Biochemist: The target is an SRPBCC family protein from Chloroflexota: MVKPIVFACRQVIAKPAEEICAEIADTARWSEFNGYGILPGIASAAYETRSDSMVGSRIRVRNRDGSGHVEEIYAWEAGQQVAMKLYEFTPPLSRLADHFTEEWAFAADPRGTLVTRRFQMFARRPLTRLPLWGISQLFRRAVARHLAEMAAAANGR

The starting minibinder is: MIKLKIEFYDKDGKLPGILFFEDKKDIDFFMNKFSIKLKEFKELLKENGKKKKATVDVEDEEYEVEVEVEIDDNEITIKIYLLED

A model of the two together, with the target as the first chain:
């Protein structure tokens, strides 16, 4: 079994964790992910399936370069944790990656909520782990950028 | 202004995952990171345009690859060829 590529980004956001979770559930907000460098931002996202508990909900993502994937929620503990599996990647990423996992964790902070986003990136083949690591360097920057933008927006309320 | 491009190849050709940087901060960061990850990097920089076997360490796993570093006045291209099983 191939060891995943792992990274985490952290940001304090001046909002209650429950409000941040509501923003995650609002797929109209997903186009606020702008990418980084050649890594595309999201053009649109929509539920293919939405469950009452959120768990098992599937969100179809289309990126600005025409690529896409599905995000499936596998954990939803309001104000504590949201976790998603990213899969069904379009080419060419599907040649490098099998799936990713994304976990949002929320902790209290004097200025709001300390948000941690942790990713695991599973390669399609052992050797594609290397170019996937390359992509992870851009992806980490894109995630950090998105978190910083969320924090700035919260301060400008 | 200098540019940095990193390309990956397998037996079937060029793989997605081209890294391209024009921002000085990103270039400096990645060149430093590559010195850490690619044990033979300094030697490869001296042998512009020559393809050589190299070892890459990614999160405690070592990969043997072939690498070619091309340096022009304004651009550094690192081409990484994944060796077949």
């Amino acid at each position: 079994m191939v060891k995943p590529i792992v990274f985490a980004c952290r940001q304090v956001i001046a909002k209650p964790a429950e409000e941040i979770c509501a923003e995650i559930a609002d797929t109209a907000r997903w186009s606020e992910f702008n990418g980084y460098g050649i890594l595309p931002g999201i053009a649109s996202a929509a539920y293919e399936t939405r469950s009452d508990s959120m768990v098992g909900s599937r969100i179809r993502v289309r990126n600005r370069d025409g690529s896409g994937h599905v995000e499936e929620i596998y954990a939803w503990e309001a104000g504590q944790q949201v976790a998603m599996k990213l899969y069904e990647f379009t080419p060419p990423l599907s040649r490098l990656a099998d799936h990713f996992t994304e976990e949002w964790a929320f902790a209290a902070d004097p200025r709001g909520t300390l948000v941690t986003r942790r990713f695991q990136m599973f390669a399609r083949r052992p050797l594609t782990r290397l170019p996937l690591w390359g992509i992870s360097q851009l992806f980490r920057r894109a995630v950090a950028r998105h978190l910083a933008e969320m924090a700035a927006a919260a301060n400008g309320r | 202004m200098i540019k940095l491009k990193i390309e990956f190849y397998d037996k079937d050709g060029k793989l997605p995952g081209i890294l391209f940087f024009e921002d000085k901060k990103d270039i400096d960061f990645f060149m430093n990171k590559f010195s850490i990850k690619l044990k033979e990097f300094k030697e490869l920089l001296k042998e512009n345009g020559k393809k050589k076997k190299a070892t890459v360490d990614v999160e405690d796993e070592e990969y043997e690859v072939e690498v070619e570093v091309e340096i022009d006045d304004n651009e550094i291209t690192i081409k990484i060829y994944l060796l077949e099983d």

Structural biologist: All structures and effects on binding here are computed predictions, with nothing measured.

Biochemist: Does E22D enhance binding to the target?

Structural biologist: Yes, predicted binding is enhanced, making this the incumbent. Neither glutamate nor the shorter aspartate at this binder loop position contacts the target steadily. Binder Glu61 newly rests against target Arg129, but nothing local explains the gain.

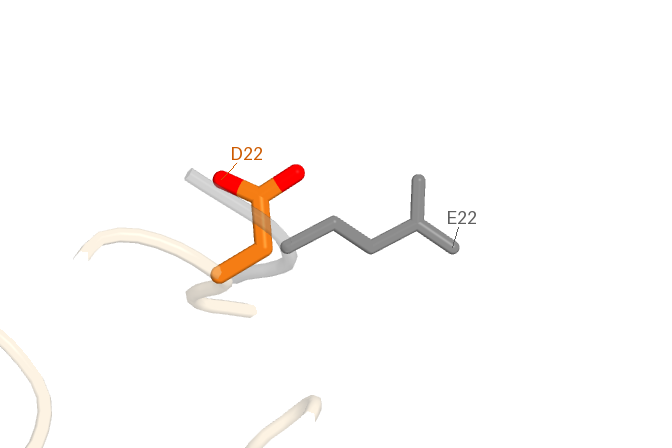
The E22D site, with the old side chain gray and the new one orange; target residues, blue in close-ups, are too distant to appear. Dashes in these pictures mark polar contacts in a single prediction; a bond that most other predictions lack is treated as absent in the text.

Biochemist: Does E59Q+E61M tend to improve or spoil binding?

Structural biologist: It tends to improve predicted binding, and both substitutions carry forward. In the binder's loop, Gln59 trades glutamate's salt bridge with target Arg129 for a backbone hydrogen bond, keeping contact with target Ile5 and Val6. On binder strand 4, Met61 lies against target Val2 and Arg129, where glutamate met Lys3 and Arg129. Neutral side chains may suit this partly nonpolar patch, though neither substitution can be credited alone.

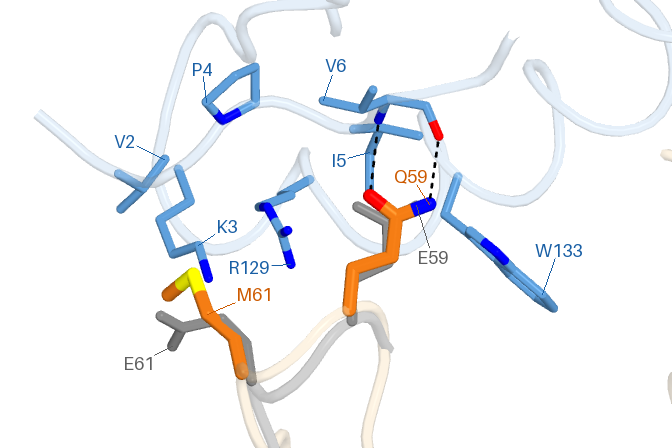
E59Q+E61M with target Val2, Lys3, Ile5, Val6 and Arg129.

Biochemist: With D60G, would the complex be more or less stable?

Structural biologist: About equally stable in the prediction, so the incumbent stays. The binder's loop loses its salt bridge to target Lys3, which glycine only grazes. That charge pair seems dispensable.

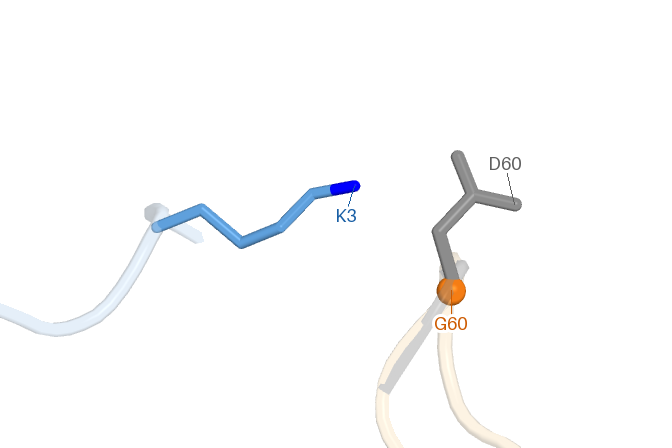
D60G beside target Lys3.

Biochemist: Is binding enhanced by P16E+K33P?

Structural biologist: No, predicted binding is greatly diminished. The binder's loop residue Pro16 sits against target Pro92, Arg95 and Leu96; glutamate instead pairs with target Arg125 and touches Leu127. Binder position 33 still meets target Trp133, but proline may strain helix 1. Either change could be responsible.

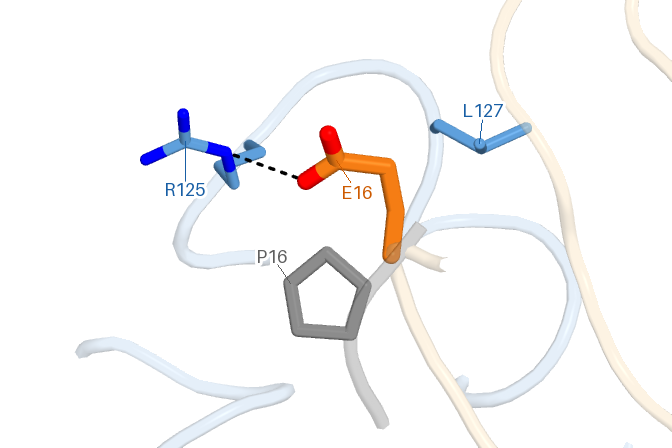
P16E with target Arg125 and Leu127, the old binder overlaid on the new pose.

Biochemist: Does K14Y+M61D improve binding or spoil it?

Structural biologist: It is predicted to spoil it badly. Binder loop position 14 only skims target Arg95 with either side chain. Binder Asp61 exchanges methionine's packing on target Val2 and Arg129 for a salt bridge to that arginine, while binder Gln59 and Tyr63 lose their hydrogen bonds to it. The disturbed network may be the cost, though this step doesn't isolate M61D.

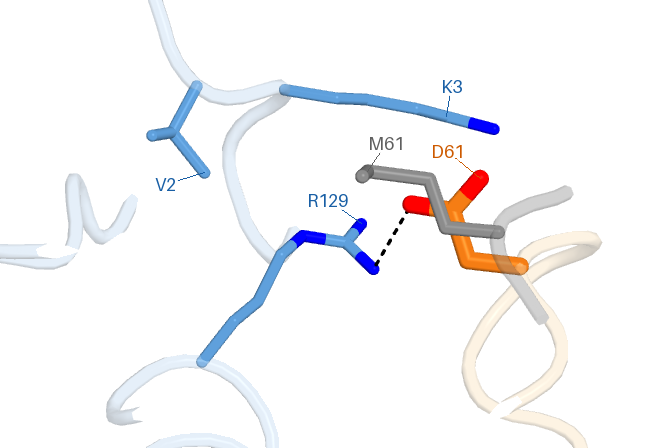
M61D with target Val2, Lys3 and Arg129.

Biochemist: Would V58W make the complex more or less stable?

Structural biologist: Much less stable, by prediction. Val58, on binder strand 3, makes a backbone hydrogen bond to target Arg129 and nestles against Trp133. With tryptophan, the binder cannot be placed reliably. The large ring probably has no room.

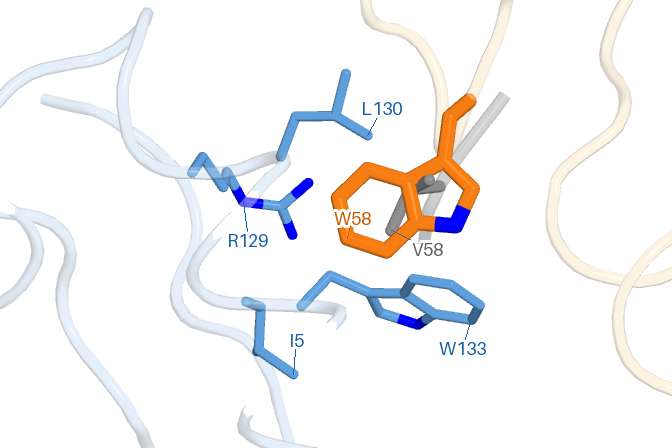
V58W with target Ile5, Arg129, Leu130 and Trp133.

Biochemist: Does D60V enhance binding?

Structural biologist: No, modelled binding falls sharply, and no dependable pose emerges. Losing the salt bridge to target Lys3 is an unlikely explanation, since glycine is tolerated. Perhaps branched, nonpolar valine fits the binder's loop poorly.

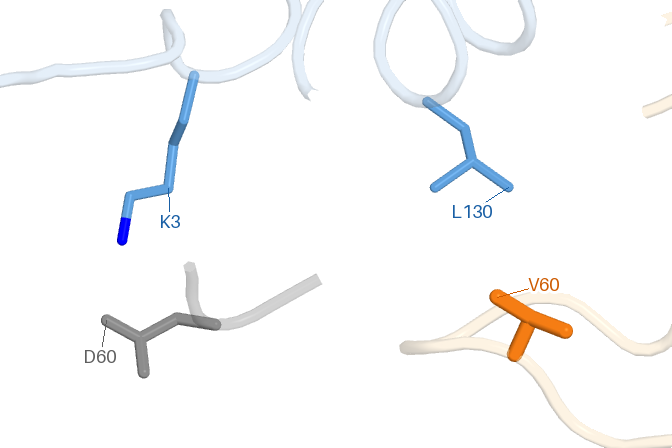
D60V overlaid on the earlier pose, with target Lys3 and Leu130.

Biochemist: Does L15W tend to help or harm binding?

Structural biologist: It seems to do neither in the prediction, so it isn't kept. The binder's loop leucine only brushes the target, whereas tryptophan presses against target Arg95, Leu96 and Thr128. However, binder Pro16 loses contact with the first two, and binder Asp10 loses its salt bridge to target Arg125. Gains and losses may cancel.

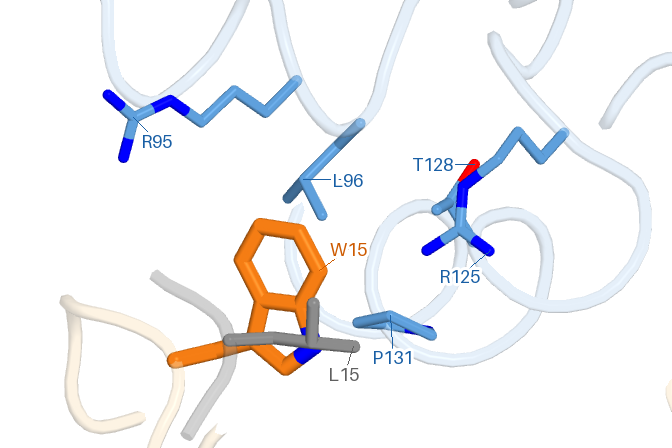
L15W with target Arg95, Leu96, Arg125, Thr128 and Pro131.

Biochemist: If K25E goes in, is the complex more or less stable?

Structural biologist: More stable as modelled, and this becomes the incumbent. Neither residue at this position on binder helix 1 holds a target contact, and binder Leu19 loses touch with target Ile135, so contacts don't explain it. Added negative charge might complement the target's arginine-rich site.

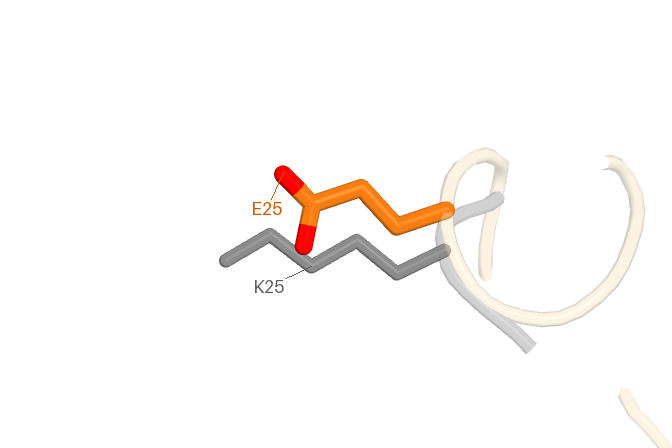
The K25E site, with no target residue near enough to draw.

Biochemist: Is binding enhanced by P16L+Y63F?

Structural biologist: No, it is expected to be far weaker. Binder Leu16 scarcely reaches the patch that proline covers. On binder strand 4, Tyr63 hydrogen-bonds to target Arg129 and lies against it and Leu130; phenylalanine, lacking the hydroxyl, meets target Leu127 instead. Both losses plausibly matter.

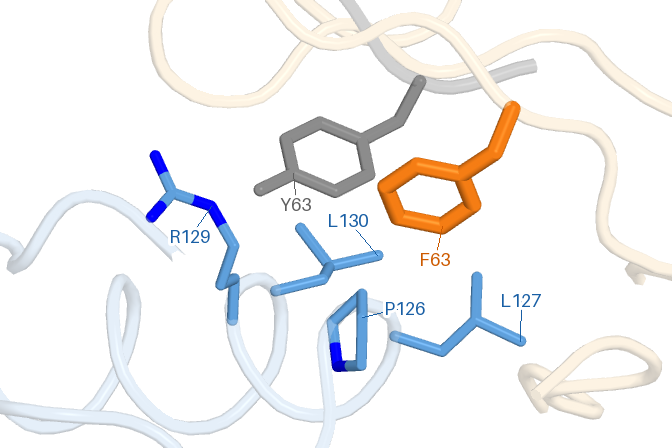
Y63F with target Pro126, Leu127, Arg129 and Leu130.

Biochemist: Would F20T improve or spoil binding?

Structural biologist: Neither, by prediction, and the incumbent stands. Phe20 on binder strand 2 touches target Ile38, while the smaller threonine has no lasting partner. Binder Leu19 regains target Ile135, so the lost contact may be minor or compensated.

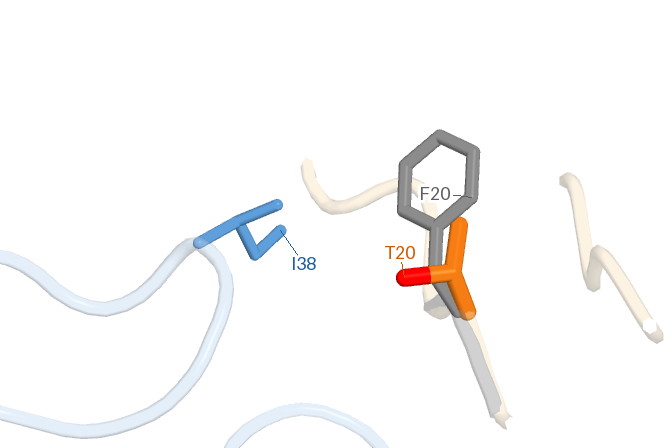
F20T beside target Ile38.

Biochemist: Is the complex more or less stable with F30H?

Structural biologist: Far less stable, as computed. Phe30 on binder helix 1 leans on target Trp133 and Gln137. Histidine hydrogen-bonds to target Gln137 and Arg141 but leaves Trp133, as do binder Phe29 and Lys33. Although binder Phe34 picks up that ring, the new contacts apparently cannot replace the original hydrophobic packing.

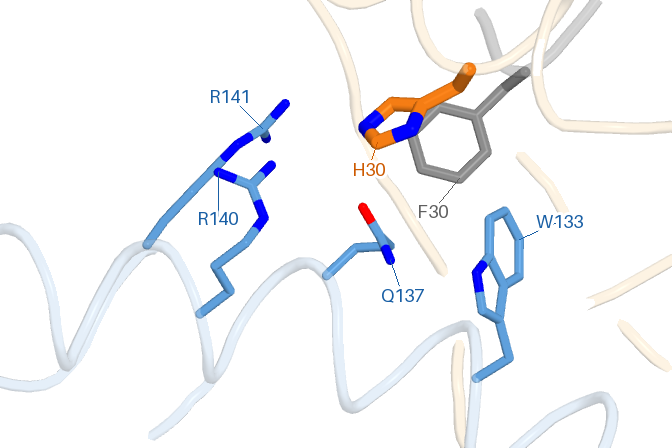
F30H with target Trp133, Gln137, Arg140 and Arg141, the old binder overlaid on the new pose.

Biochemist: Does V65W enhance binding?

Structural biologist: No, predicted binding drops steeply. Val65 on binder strand 4 just grazes target Leu130, and tryptophan finds no steady partner. Binder Phe20 and Glu84 also lose target Ile38 and Leu127, respectively. The bulk may distort the binder, but the contacts leave the cause unclear.

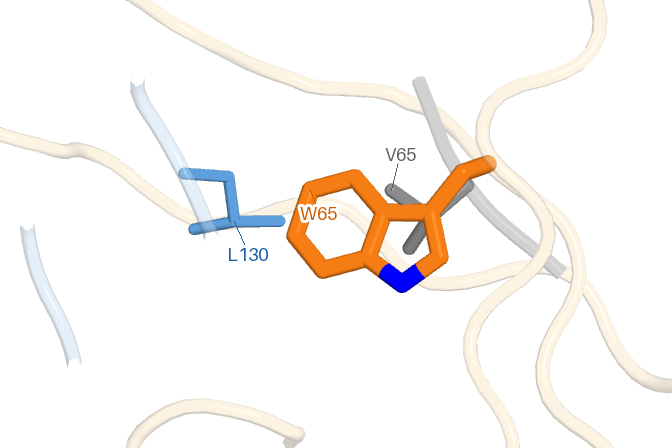
V65W near target Leu130.

Biochemist: Does D26E+Q59Y tend to improve or spoil binding?

Structural biologist: It spoils predicted binding severely. Position 26 on binder helix 1 keeps its salt bridge to target Arg141. Binder Tyr59 engages target Arg129 and Trp133, giving up glutamine's contacts with target Lys3, Ile5 and Val6, and binder positions 58 and 59 lose their backbone hydrogen bonds to Arg129. That points toward Q59Y without clearing D26E.

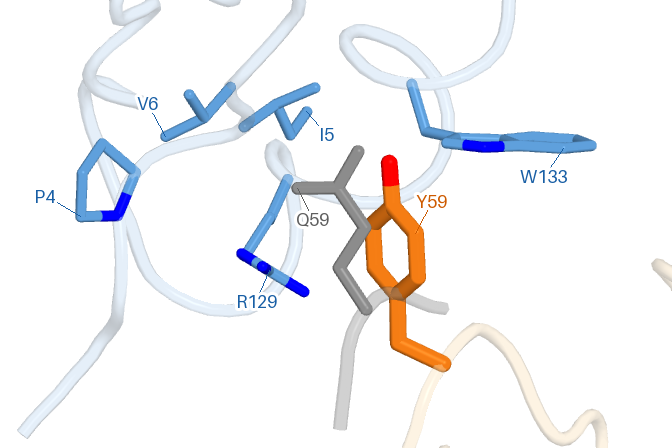
Q59Y with target Pro4, Ile5, Val6, Arg129 and Trp133.

Biochemist: Would P16L+K51I leave the complex more or less stable?

Structural biologist: Much less stable, in the prediction. Binder Leu16 makes only glancing contacts in place of proline's fit against target Pro92, Arg95 and Leu96. Position 51 on binder strand 3 has no steady target contact either way. Losing proline is the likelier cause, although it is never replaced alone.

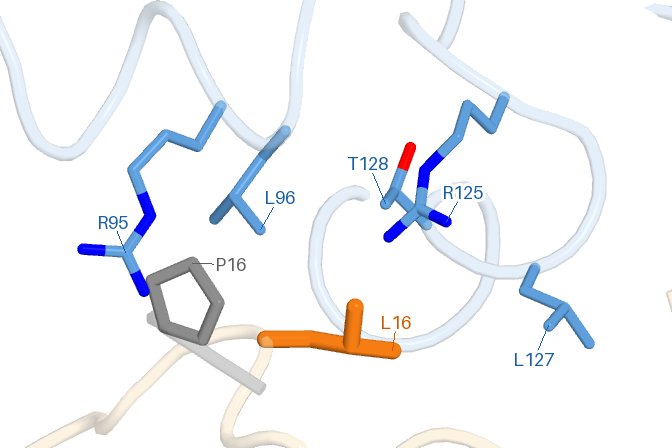
P16L with target Arg95, Leu96, Arg125, Leu127 and Thr128, the old binder overlaid on the new pose.

Biochemist: Which design is best overall?

Structural biologist: The one carrying E22D+K25E+E59Q+E61M, with a confidently modelled interface and far better predicted binding than the start: MIKLKIEFYDKDGKLPGILFFDDKEDIDFFMNKFSIKLKEFKELLKENGKKKKATVDVQDMEYEVEVEVEIDDNEITIKIYLLED

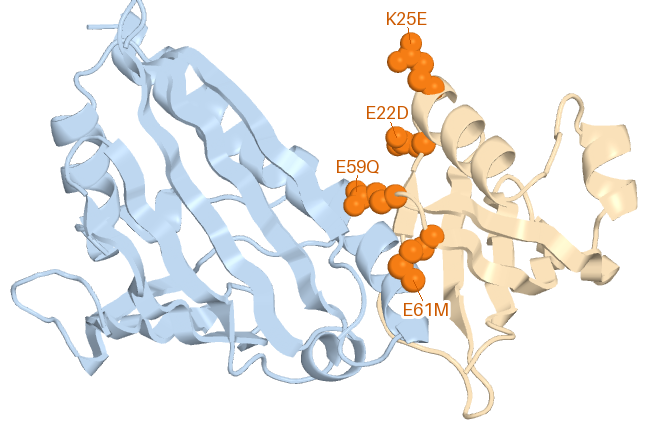
The final complex, with the target pale blue, the binder pale orange and side chains that differ from the start as orange spheres.

Biochemist: What does this target want from a binder?

Structural biologist: The predictions favor nonpolar packing along its helices: binder Phe29, Phe30 and a compact Val58 around target Trp133, binder Phe8 and Leu82 on target Leu130, and binder Leu19 and Phe21 on target Leu138. Binder Pro16 appears to suit the patch around target Leu96.

Around that packing, they favor binder Gln59, Met61 and Tyr63 near target Arg129, an acid at binder position 26 facing target Arg141, and binder Asp22 and Glu25 outside direct contact. Binder positions 15 and 20 tolerate some change. The predictions argue against tryptophan at binder position 58 or 65, valine at 60, and trading the nonpolar ring at 30 for hydrogen bonds.